Editing an antibody Fv against the acyl carrier protein AcpP

Target, AcpP: MSDIAERVKKIVIDHLGVDAEKVSEGASFIDDLGADSLDTVELVMAFEEEFGVEIPDDAADSILTVGDAVKFIEKAQA

Starting antibody: VH: EVQLQESGPSLVKPSQTLSLTCSVTGDSITSGLWNWIRKFPGNKLEYMGYILYGGSTYYNPSLESRISITRDTSKNQYYLQLNSVTTEDTATYFCARIGRYGSIAYWGQGTTLTVSS VL: QAVVTQESALTTSPGETVTLTCRSSTGAVTDLRRPNWVQEKPDHLFTGLIGGGGNRAPGVPARFSGSLIGDKAALTITGAQTEDEAIYFCALWHNDLFVFGGGTKLTVL

Folding the sequences together gives this model.
């Protein structure tokens, strides 16, 4: 649903301070959006809080792009 | 609710390896960012390094040749190993977890290590 | 490399407003440095007070606030209490690590 995608995008924009136009579903948090180690922890915490989900280590390692986050959250909330 | 507790020896001789354990309760170490920080005599704090969820480690460059941070997720513990200690490594050692807003929110009580002959 | 500088000591009185500052040798402190404020009470009792964006950690009293003032990070205690007597450290994010300041000893008389 684009609602989850829009909420993920807003969190990413707010936490990383990047232009909205750079936050496409294919955008890599580290390579495209400039996230560092602290950013990745803060993003995971923000996603868990916003969507009421738990993101275990295995899943967090697989969440490299904005689209990966959206897909995980969609599956976790299903 | 997250609680951290350091444990290990209080006295180590020069050239030996320091090994410390941080036991975590109230949260899982499989998420978040888990730190080792030390306080020297004279109130100076040094951020030693951390282990990130997924197991990646980041170390203070001044310690990089001597430090190792590892974890055991089944015991909910993470560890500090510091090789080739000298009297300059005498300090109180703390484990700590990054909390909301990237704050260094949760600290253990600390364990004091003396390096002496 | 990066040196983080704080006042060594400050004295205030109960009910007063006091501001502690945190300066970086590498330039003006911005929100990208994630200014952190940590309180140490006797017997190594450390508590994180303020994280990035000047946000209070959960459970921290509202009298503590974080901000940027000029080119420095600041911790303001509005209406200081006697239990606020402590050492306050700031930490700034630099190259994937925090760098601590030397700490400010706050005396409340």
């Amino acid at each position: 649903m684009s609602d989850i995608a829009e909420r993920v995008k807003k969190i990413v924009i707010d936490h990383l301070g990047v232009d909205a136009e750079k936050v496409s579903e294919g955008a890599s948090f580290i390579d495209d959006l400039g996230a560092d180690s602290l950013d990745t922890v803060e993003l995971v915490m923000a996603f868990e809080e916003e969507f009421g989900v738990e993101i275990p280590d295995d899943a967090a390692d697989s969440i490299l792009t904005v689209g990966d986050a959206v897909k995980f959250i969609e599956k976790a909330q299903a | 609710e997250v609680q951290l507790q350091e444990s290990g020896p209080s006295l180590v001789k020069p050239s030996q390896t320091l090994s410390l354990t941080c036991s975590v309760t109230g949260d899982s170490i499989t998420s978040g960012l888990w730190n080792w920080i030390r306080k020297f005599p004279g109130n100076k704090l040094e951020y030693m390094g951390y282990i990130l969820y997924g197991g990646s480690t980041y170390y203070n460059p001044s310690l990089e040749s001597r430090i190792s941070i590892t974890r055991d997720t089944s015991k909910n513990q993470y560890y500090l190993q510091l090789n080739s200690v000298t009297t300059e490594d005498t300090a109180t050692y703390f484990c700590a977890r990054i909390g909301r807003y990237g704050s260094i929110a949760y600290w253990g009580q600390g364990t004091t290590l003396t390096v002496s002959s | 490399q990066a040196v983080v500088t704080q006042e060594s000591a400050l004295t205030t009185s109960p009910g007063e407003t006091v501001t502690l500052t945190c300066r970086s040798s590498t330039g003006a402190v911005t929100d990208l440095r994630r200014p952190n404020w940590v309180q140490e009470k006797p017997d190594h009792l450390f508590t994180g007070l303020i994280g990035g964006g000047g946000n209070r950690a959960p459970g921290v009293p509202a009298r503590f606030s974080g901000s940027l003032i000029g080119d420095k990070a600041a911790l303001t205690i509005t209406g200081a209490q006697t239990e606020d007597e402590a050492i306050y450290f700031c930490a700034l994010w630099h190259n994937d690590l925090f760098v601590f300041g030397g700490g400010t000893k706050l005396t409340v008389l």

The site was a largely helical, acidic face of AcpP, where D36, D39, E42, E49, D57 and D61 lay among S37, T40 and the hydrophobic L38, V41, M45 and A60. Antibody residues carry H: for the heavy chain or L: for the light chain, numbered sequentially along each, and target residues have no prefix. All structures and binding effects here were computed, and none was measured.

At the start, H:L33, H:I98, L:R34, L:W93 and L:F98 surrounded L38, while H:Y50 and H:Y58 hydrogen-bonded to S37. H:R100 formed a salt bridge with E49, and L:R34 with D36 and D39. Each round was built on the best design so far, the current lead, and compared with it.

Round 1 tried H:S103L/L:P35A, in CDR-H3 and CDR-L1, where neither original residue had a lasting contact with the target. The variant showed essentially unchanged predicted binding, and the starting design stayed the lead. The leucine and alanine made no lasting contact either, so both positions probably lay too far from AcpP to matter much.

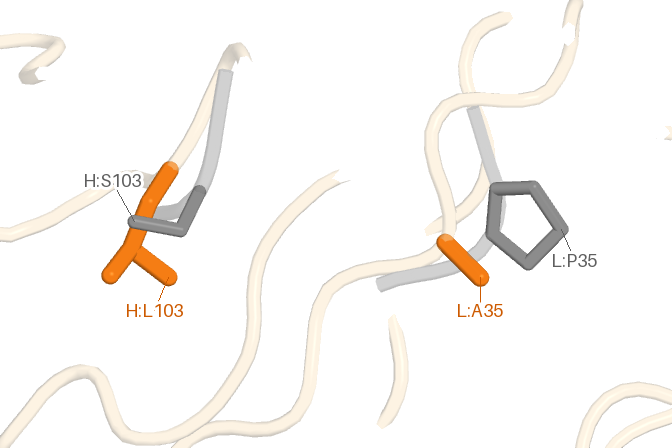
H:S103L/L:P35A, with no target residue near enough to draw; close-ups show old side chains in gray, new ones in orange and target residues in blue. Dashes in these pictures mark polar contacts in a single prediction; the text counts only contacts that most of the models share.

Round 2 made H:Y101H in CDR-H3, where the tyrosine only grazed E42. Bearing this substitution, the antibody was predicted to bind about as strongly as before, and the edit was set aside. The histidine grazed E42 too, and the H:G54 backbone gained a hydrogen bond to D57. Exchanging rings at so marginal a contact apparently made little difference.

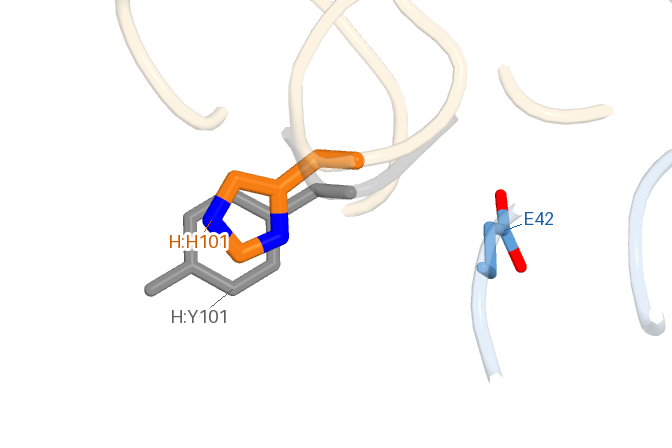
H:Y101H beside target E42.

Round 3 combined H:L33N/H:Y53K. The CDR-H1 leucine had rested against L38 and V41, and the CDR-H2 tyrosine against T40, V41 and A60. The variant was expected to bind more weakly than the current lead and was dropped. It could not be placed reliably on the target. Putting polar side chains against a mostly hydrophobic patch was a plausible cause, though the two edits could not be separated.

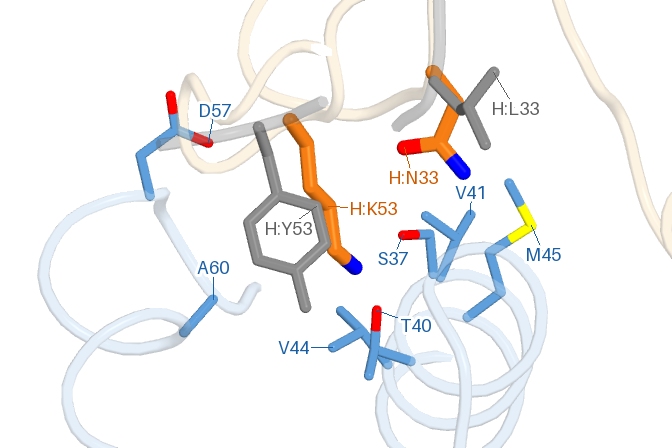
H:L33N/H:Y53K overlaid on the lead's pose, near target T40, V41, D57 and A60.

Round 4 tried H:Y53H/H:I98T, replacing the same tyrosine along with a CDR-H3 isoleucine that lay against L38. Together the edits gave a greatly improved predicted affinity, and the variant became the current lead. H:H53 kept the contact with A60 and hydrogen-bonded to T40 and D61. H:T98 only brushed L38 and V41, and H:R100 gained packing against M45. A compact ring that can donate and accept hydrogen bonds probably suited this border between hydrophobic and acidic surface, but neither edit was tested alone.

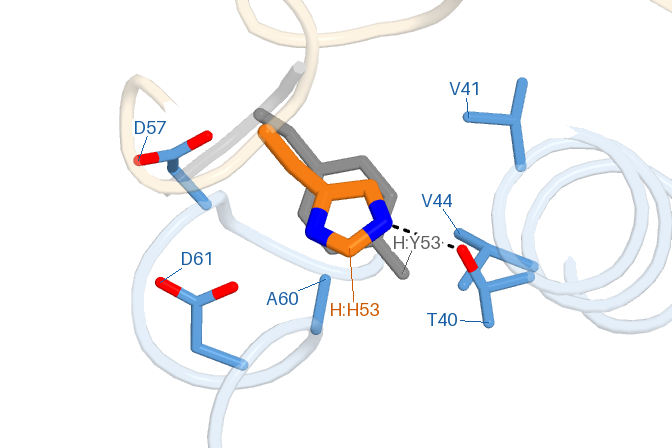
H:Y53H among target T40, V41, D57, A60 and D61.

Round 5 made H:Y101K/L:R34S. The tyrosine was barely in reach of E42, while the CDR-L1 arginine lay against L38 and now formed salt bridges with D39 and E42. Relative to the current lead, the pair was predicted to bind far worse, and it was discarded. No dependable pose emerged. Serine has neither the reach nor the charge to bridge two carboxylates, making it the likelier cause, although the lysine may have contributed.

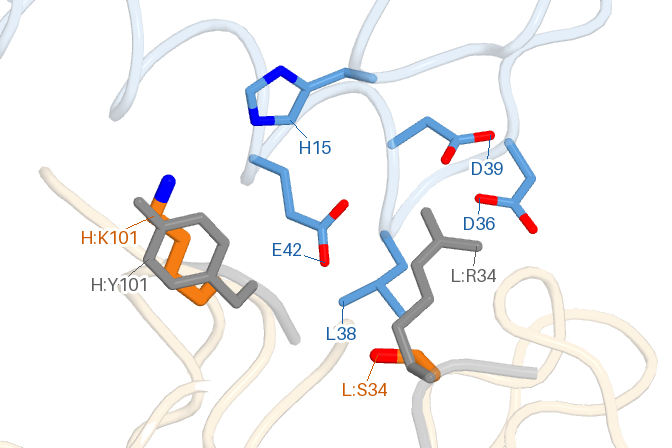
H:Y101K/L:R34S near target D36, L38, D39 and E42.

Round 6 tested H:G99S, at a CDR-H3 glycine in faint contact with E42 and M45. The variant showed much poorer predicted binding and was not kept. Its placement on AcpP was uncertain, and such faint contacts did not explain the loss. The loop may have needed a backbone shape favored by glycine, or lacked room for a side chain.

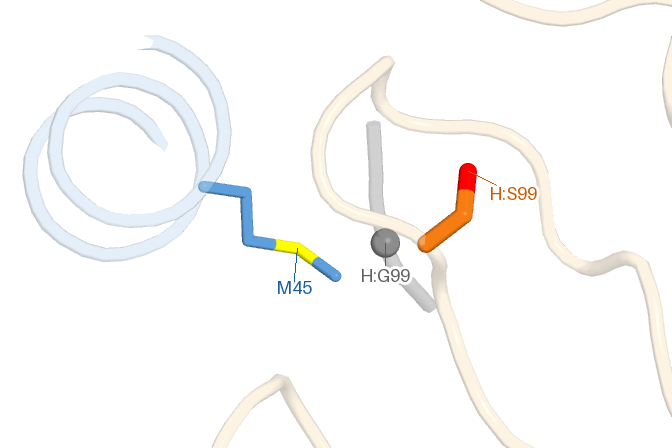
H:G99S overlaid on the lead's pose, beside target M45.

Round 7 made H:Y50L in CDR-H2, where the tyrosine both pressed against S37 and hydrogen-bonded to it. With leucine there, the antibody was predicted to bind much less strongly, so the tyrosine stayed. The variant had no trustworthy pose. Leucine is shorter and lacks a hydroxyl, which suggested that S37 needed the tyrosine's reach, its hydrogen bond or both.

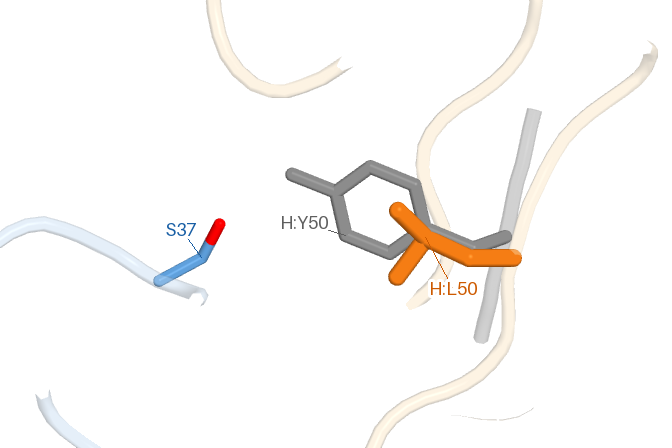
H:Y50L beside target S37.

Round 8 tried H:G102N, at a CDR-H3 glycine whose backbone hydrogen-bonded to E42. The variant was expected to bind on par with the current lead and was not adopted. The asparagine instead lay against L38 and hydrogen-bonded to its backbone, while H:R100 gained packing and a salt bridge with E42. The new interactions seemed to replace the old one without a net gain.

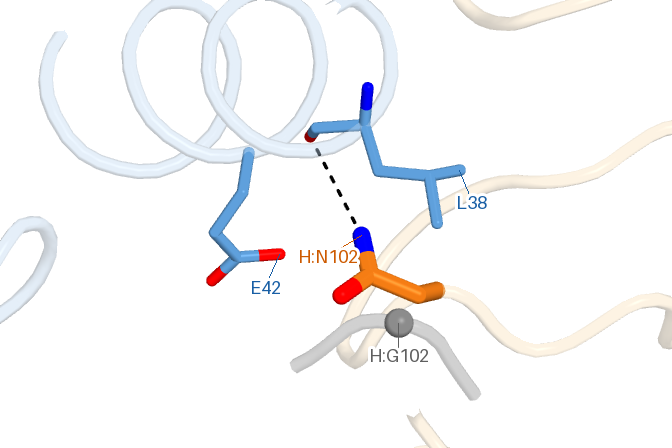
H:G102N with target L38 and E42.

Round 9 made H:G54N in CDR-H2, where the glycine backbone hydrogen-bonded to D57. Introduced into the lead, the edit severely compromised predicted affinity and was dropped. No reliable binding arrangement was found. A side chain may have crowded the approach to D57 or altered the turn that presented the backbone to it.

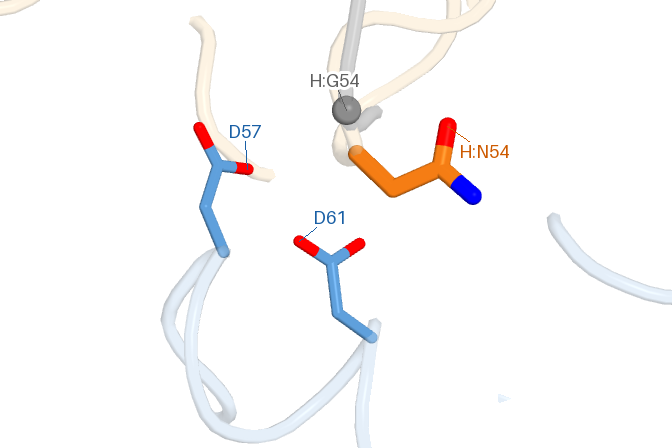
H:G54N near target D57 and D61.

Round 10 combined H:L33F/H:H53Y/H:G99V. The leucine contacted L38 and V41, the histidine touched A60 and hydrogen-bonded to T40 and D61, and the glycine skimmed E42 and M45. Compared with the current lead, this variant was computed to bind far worse and was discarded. Its pose was unresolved. All three residues had grown, and round 6 suggested that losing H:G99 could have been enough, so little could be concluded about the other two.

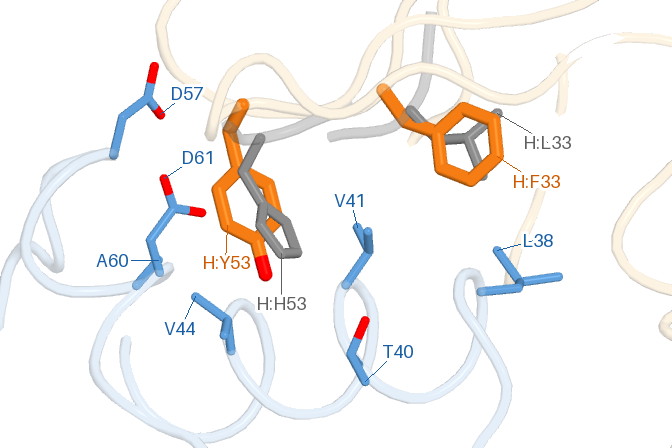
H:L33F and H:H53Y near target L38, T40, V41, A60 and D61.

Round 11 tested H:H53S, changing only the histidine that met T40, A60 and D61. The variant showed much poorer predicted binding, and the histidine was retained. No convincing pose was obtained. Serine can form hydrogen bonds, but it was probably too short to span T40 and D61 or cover A60, so polarity alone did not seem sufficient.

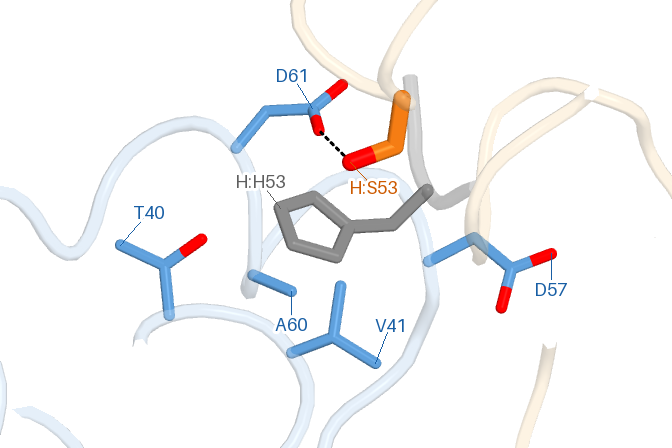
H:H53S among target T40, V41, D57, A60 and D61.

Round 12 made H:L52I in CDR-H2, where the leucine sat against S37 and V41. Bearing this substitution, the antibody was predicted to bind much more strongly, and it became the current lead. The isoleucine kept only the V41 contact, so the contacts did not account for the gain. Branching nearer the backbone may have fitted V41 better or steadied the loop carrying H:H53 and H:G54.

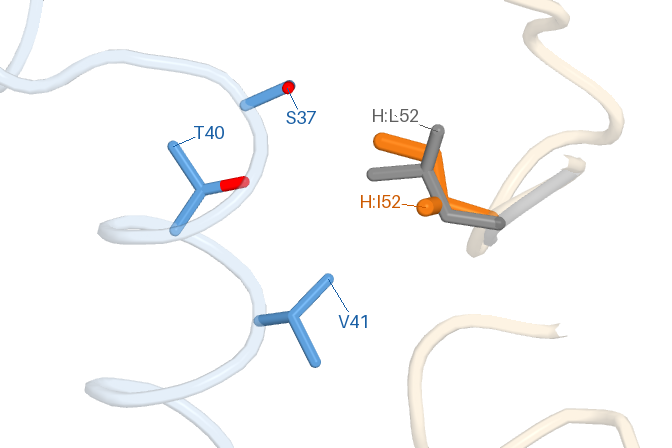
H:L52I with target S37, T40 and V41.

Round 13 tried H:R97Y/L:F98Y. The CDR-H3 arginine just reached M45, and the CDR-L3 phenylalanine packed against L38. The variant was expected to bind more weakly than the current lead and was set aside. H:Y97 remained marginal at M45, L:Y98 only grazed L38, and L:R34 lost a salt bridge that it made with D36 in this lead. An added hydroxyl may have fitted poorly beside L38, though removing a positive charge near an acidic target could also have mattered.

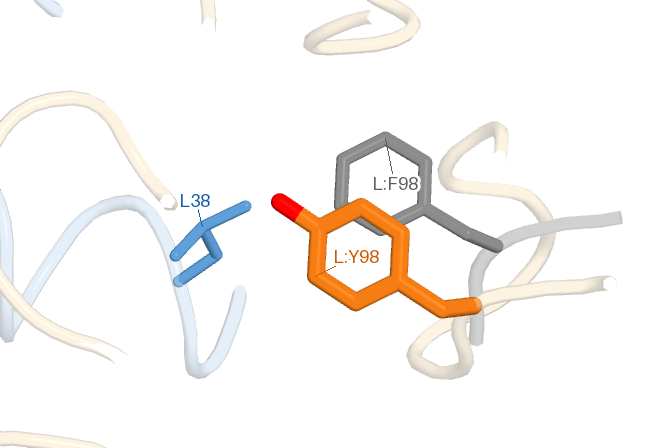
L:F98Y beside target L38.

Round 14 combined H:S56R/H:R100K/H:Y101H. The CDR-H2 serine had no lasting target contact, the arginine lay against M45 and A46 and paired with E49, and the tyrosine grazed E42. The three edits gave an improved predicted affinity and were carried forward. H:R56 formed a new salt bridge with D61, H:K100 kept the E49 bridge without the packing, and H:H101 still grazed E42. Elsewhere, H:Y50 regained packing on S37 and L:R34 lost its D36 bridge. Reaching another carboxylate was a plausible source of the gain, especially as H:Y101H had been neutral earlier, but H:S56R was not isolated.

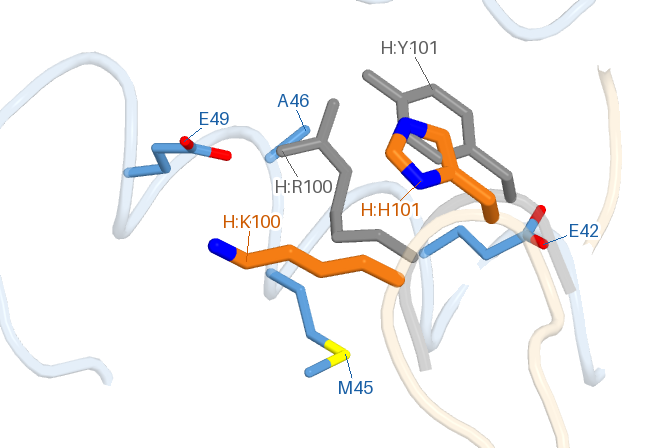
H:R100K and H:Y101H near target E42, M45, A46 and E49.

Round 15 made H:L33F/H:H101N/H:G102A. The leucine packed against L38 and V41, the histidine brushed E42, and the glycine backbone hydrogen-bonded to E42. Relative to the current lead, the variant was predicted to bind far worse and was dropped. All those contacts survived, and the alanine added one with L38, so the contacts left the loss unexplained. Crowding of L38 by the phenylalanine and the new methyl group was one possibility.

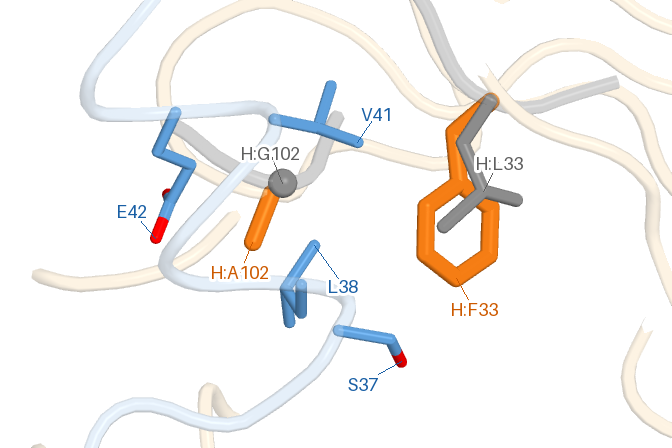
H:L33F and H:G102A around target S37, L38, V41 and E42.

Round 16 tried H:G32Y/H:R56F/L:F98Y. The CDR-H1 glycine lightly touched V41 and M45, the arginine paired with D61, and the phenylalanine lay against L38. The variant showed much poorer predicted binding and was not kept. H:Y32 packed against M45 and L:Y98 held the L38 contact, but H:F56 only grazed D61 and H:L33 lost V41. The missing salt bridge and disturbed packing probably outweighed the new contact, though no single edit could be blamed.

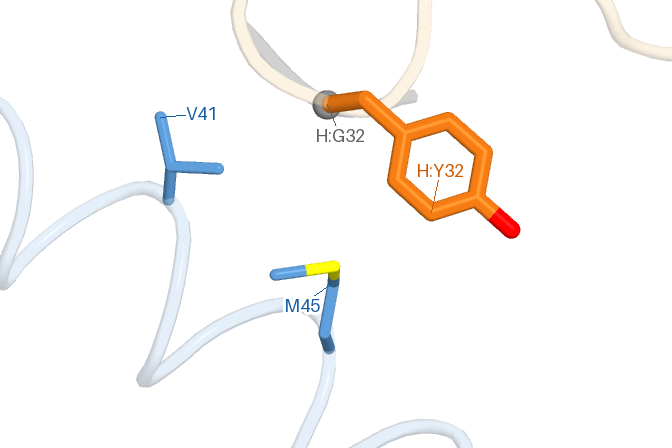
H:G32Y near target V41 and M45.

The best design overall was the lead from round 14, carrying H:L52I/H:Y53H/H:S56R/H:I98T/H:R100K/H:Y101H. It was predicted to bind far better than the start, with a confidently modelled interface.

Final antibody: VH: EVQLQESGPSLVKPSQTLSLTCSVTGDSITSGLWNWIRKFPGNKLEYMGYIIHGGRTYYNPSLESRISITRDTSKNQYYLQLNSVTTEDTATYFCARTGKHGSIAYWGQGTTLTVSS VL: QAVVTQESALTTSPGETVTLTCRSSTGAVTDLRRPNWVQEKPDHLFTGLIGGGGNRAPGVPARFSGSLIGDKAALTITGAQTEDEAIYFCALWHNDLFVFGGGTKLTVL

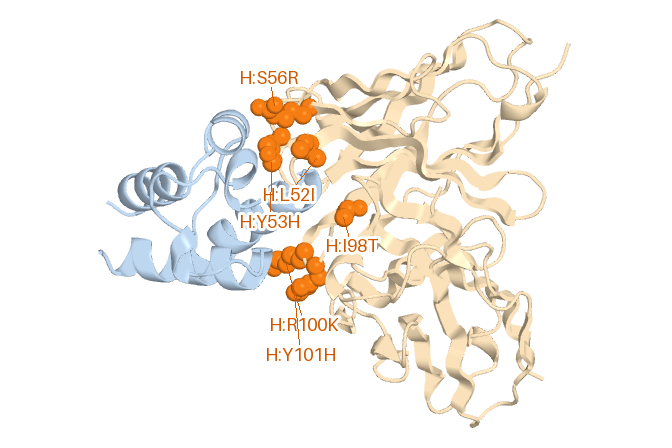
The final complex, with AcpP in pale blue, the antibody in pale orange and side chains that differ from the start as orange spheres.

For this target, the predictions favored a close-fitting hydrophobic center, with H:L33, L:W93 and L:F98 around L38, H:L33 and H:I52 against V41, and tyrosine at H:50 hydrogen-bonding to S37. Histidine suited H:53, where it finally packed against T40, V41, A60 and D61, although the hydrogen bonds seen in round 4 did not persist. Around that center they favored long, positive side chains facing carboxylates: L:R34 at D39 and E42, H:R56 at D61, framework H:R71 at D57, and H:K100 at E49.

The predictions argued against replacing the glycines H:G54 and H:G99, or putting leucine at H:50 or serine at H:53. With less certainty, since these edits came in combinations, they also disfavored removing the charge at L:34 or H:56 and placing larger or more polar side chains at H:33 and L:98. Added contacts alone did not reliably improve predicted binding, and one of the largest gains came from simply moving the branch of a side chain beside V41.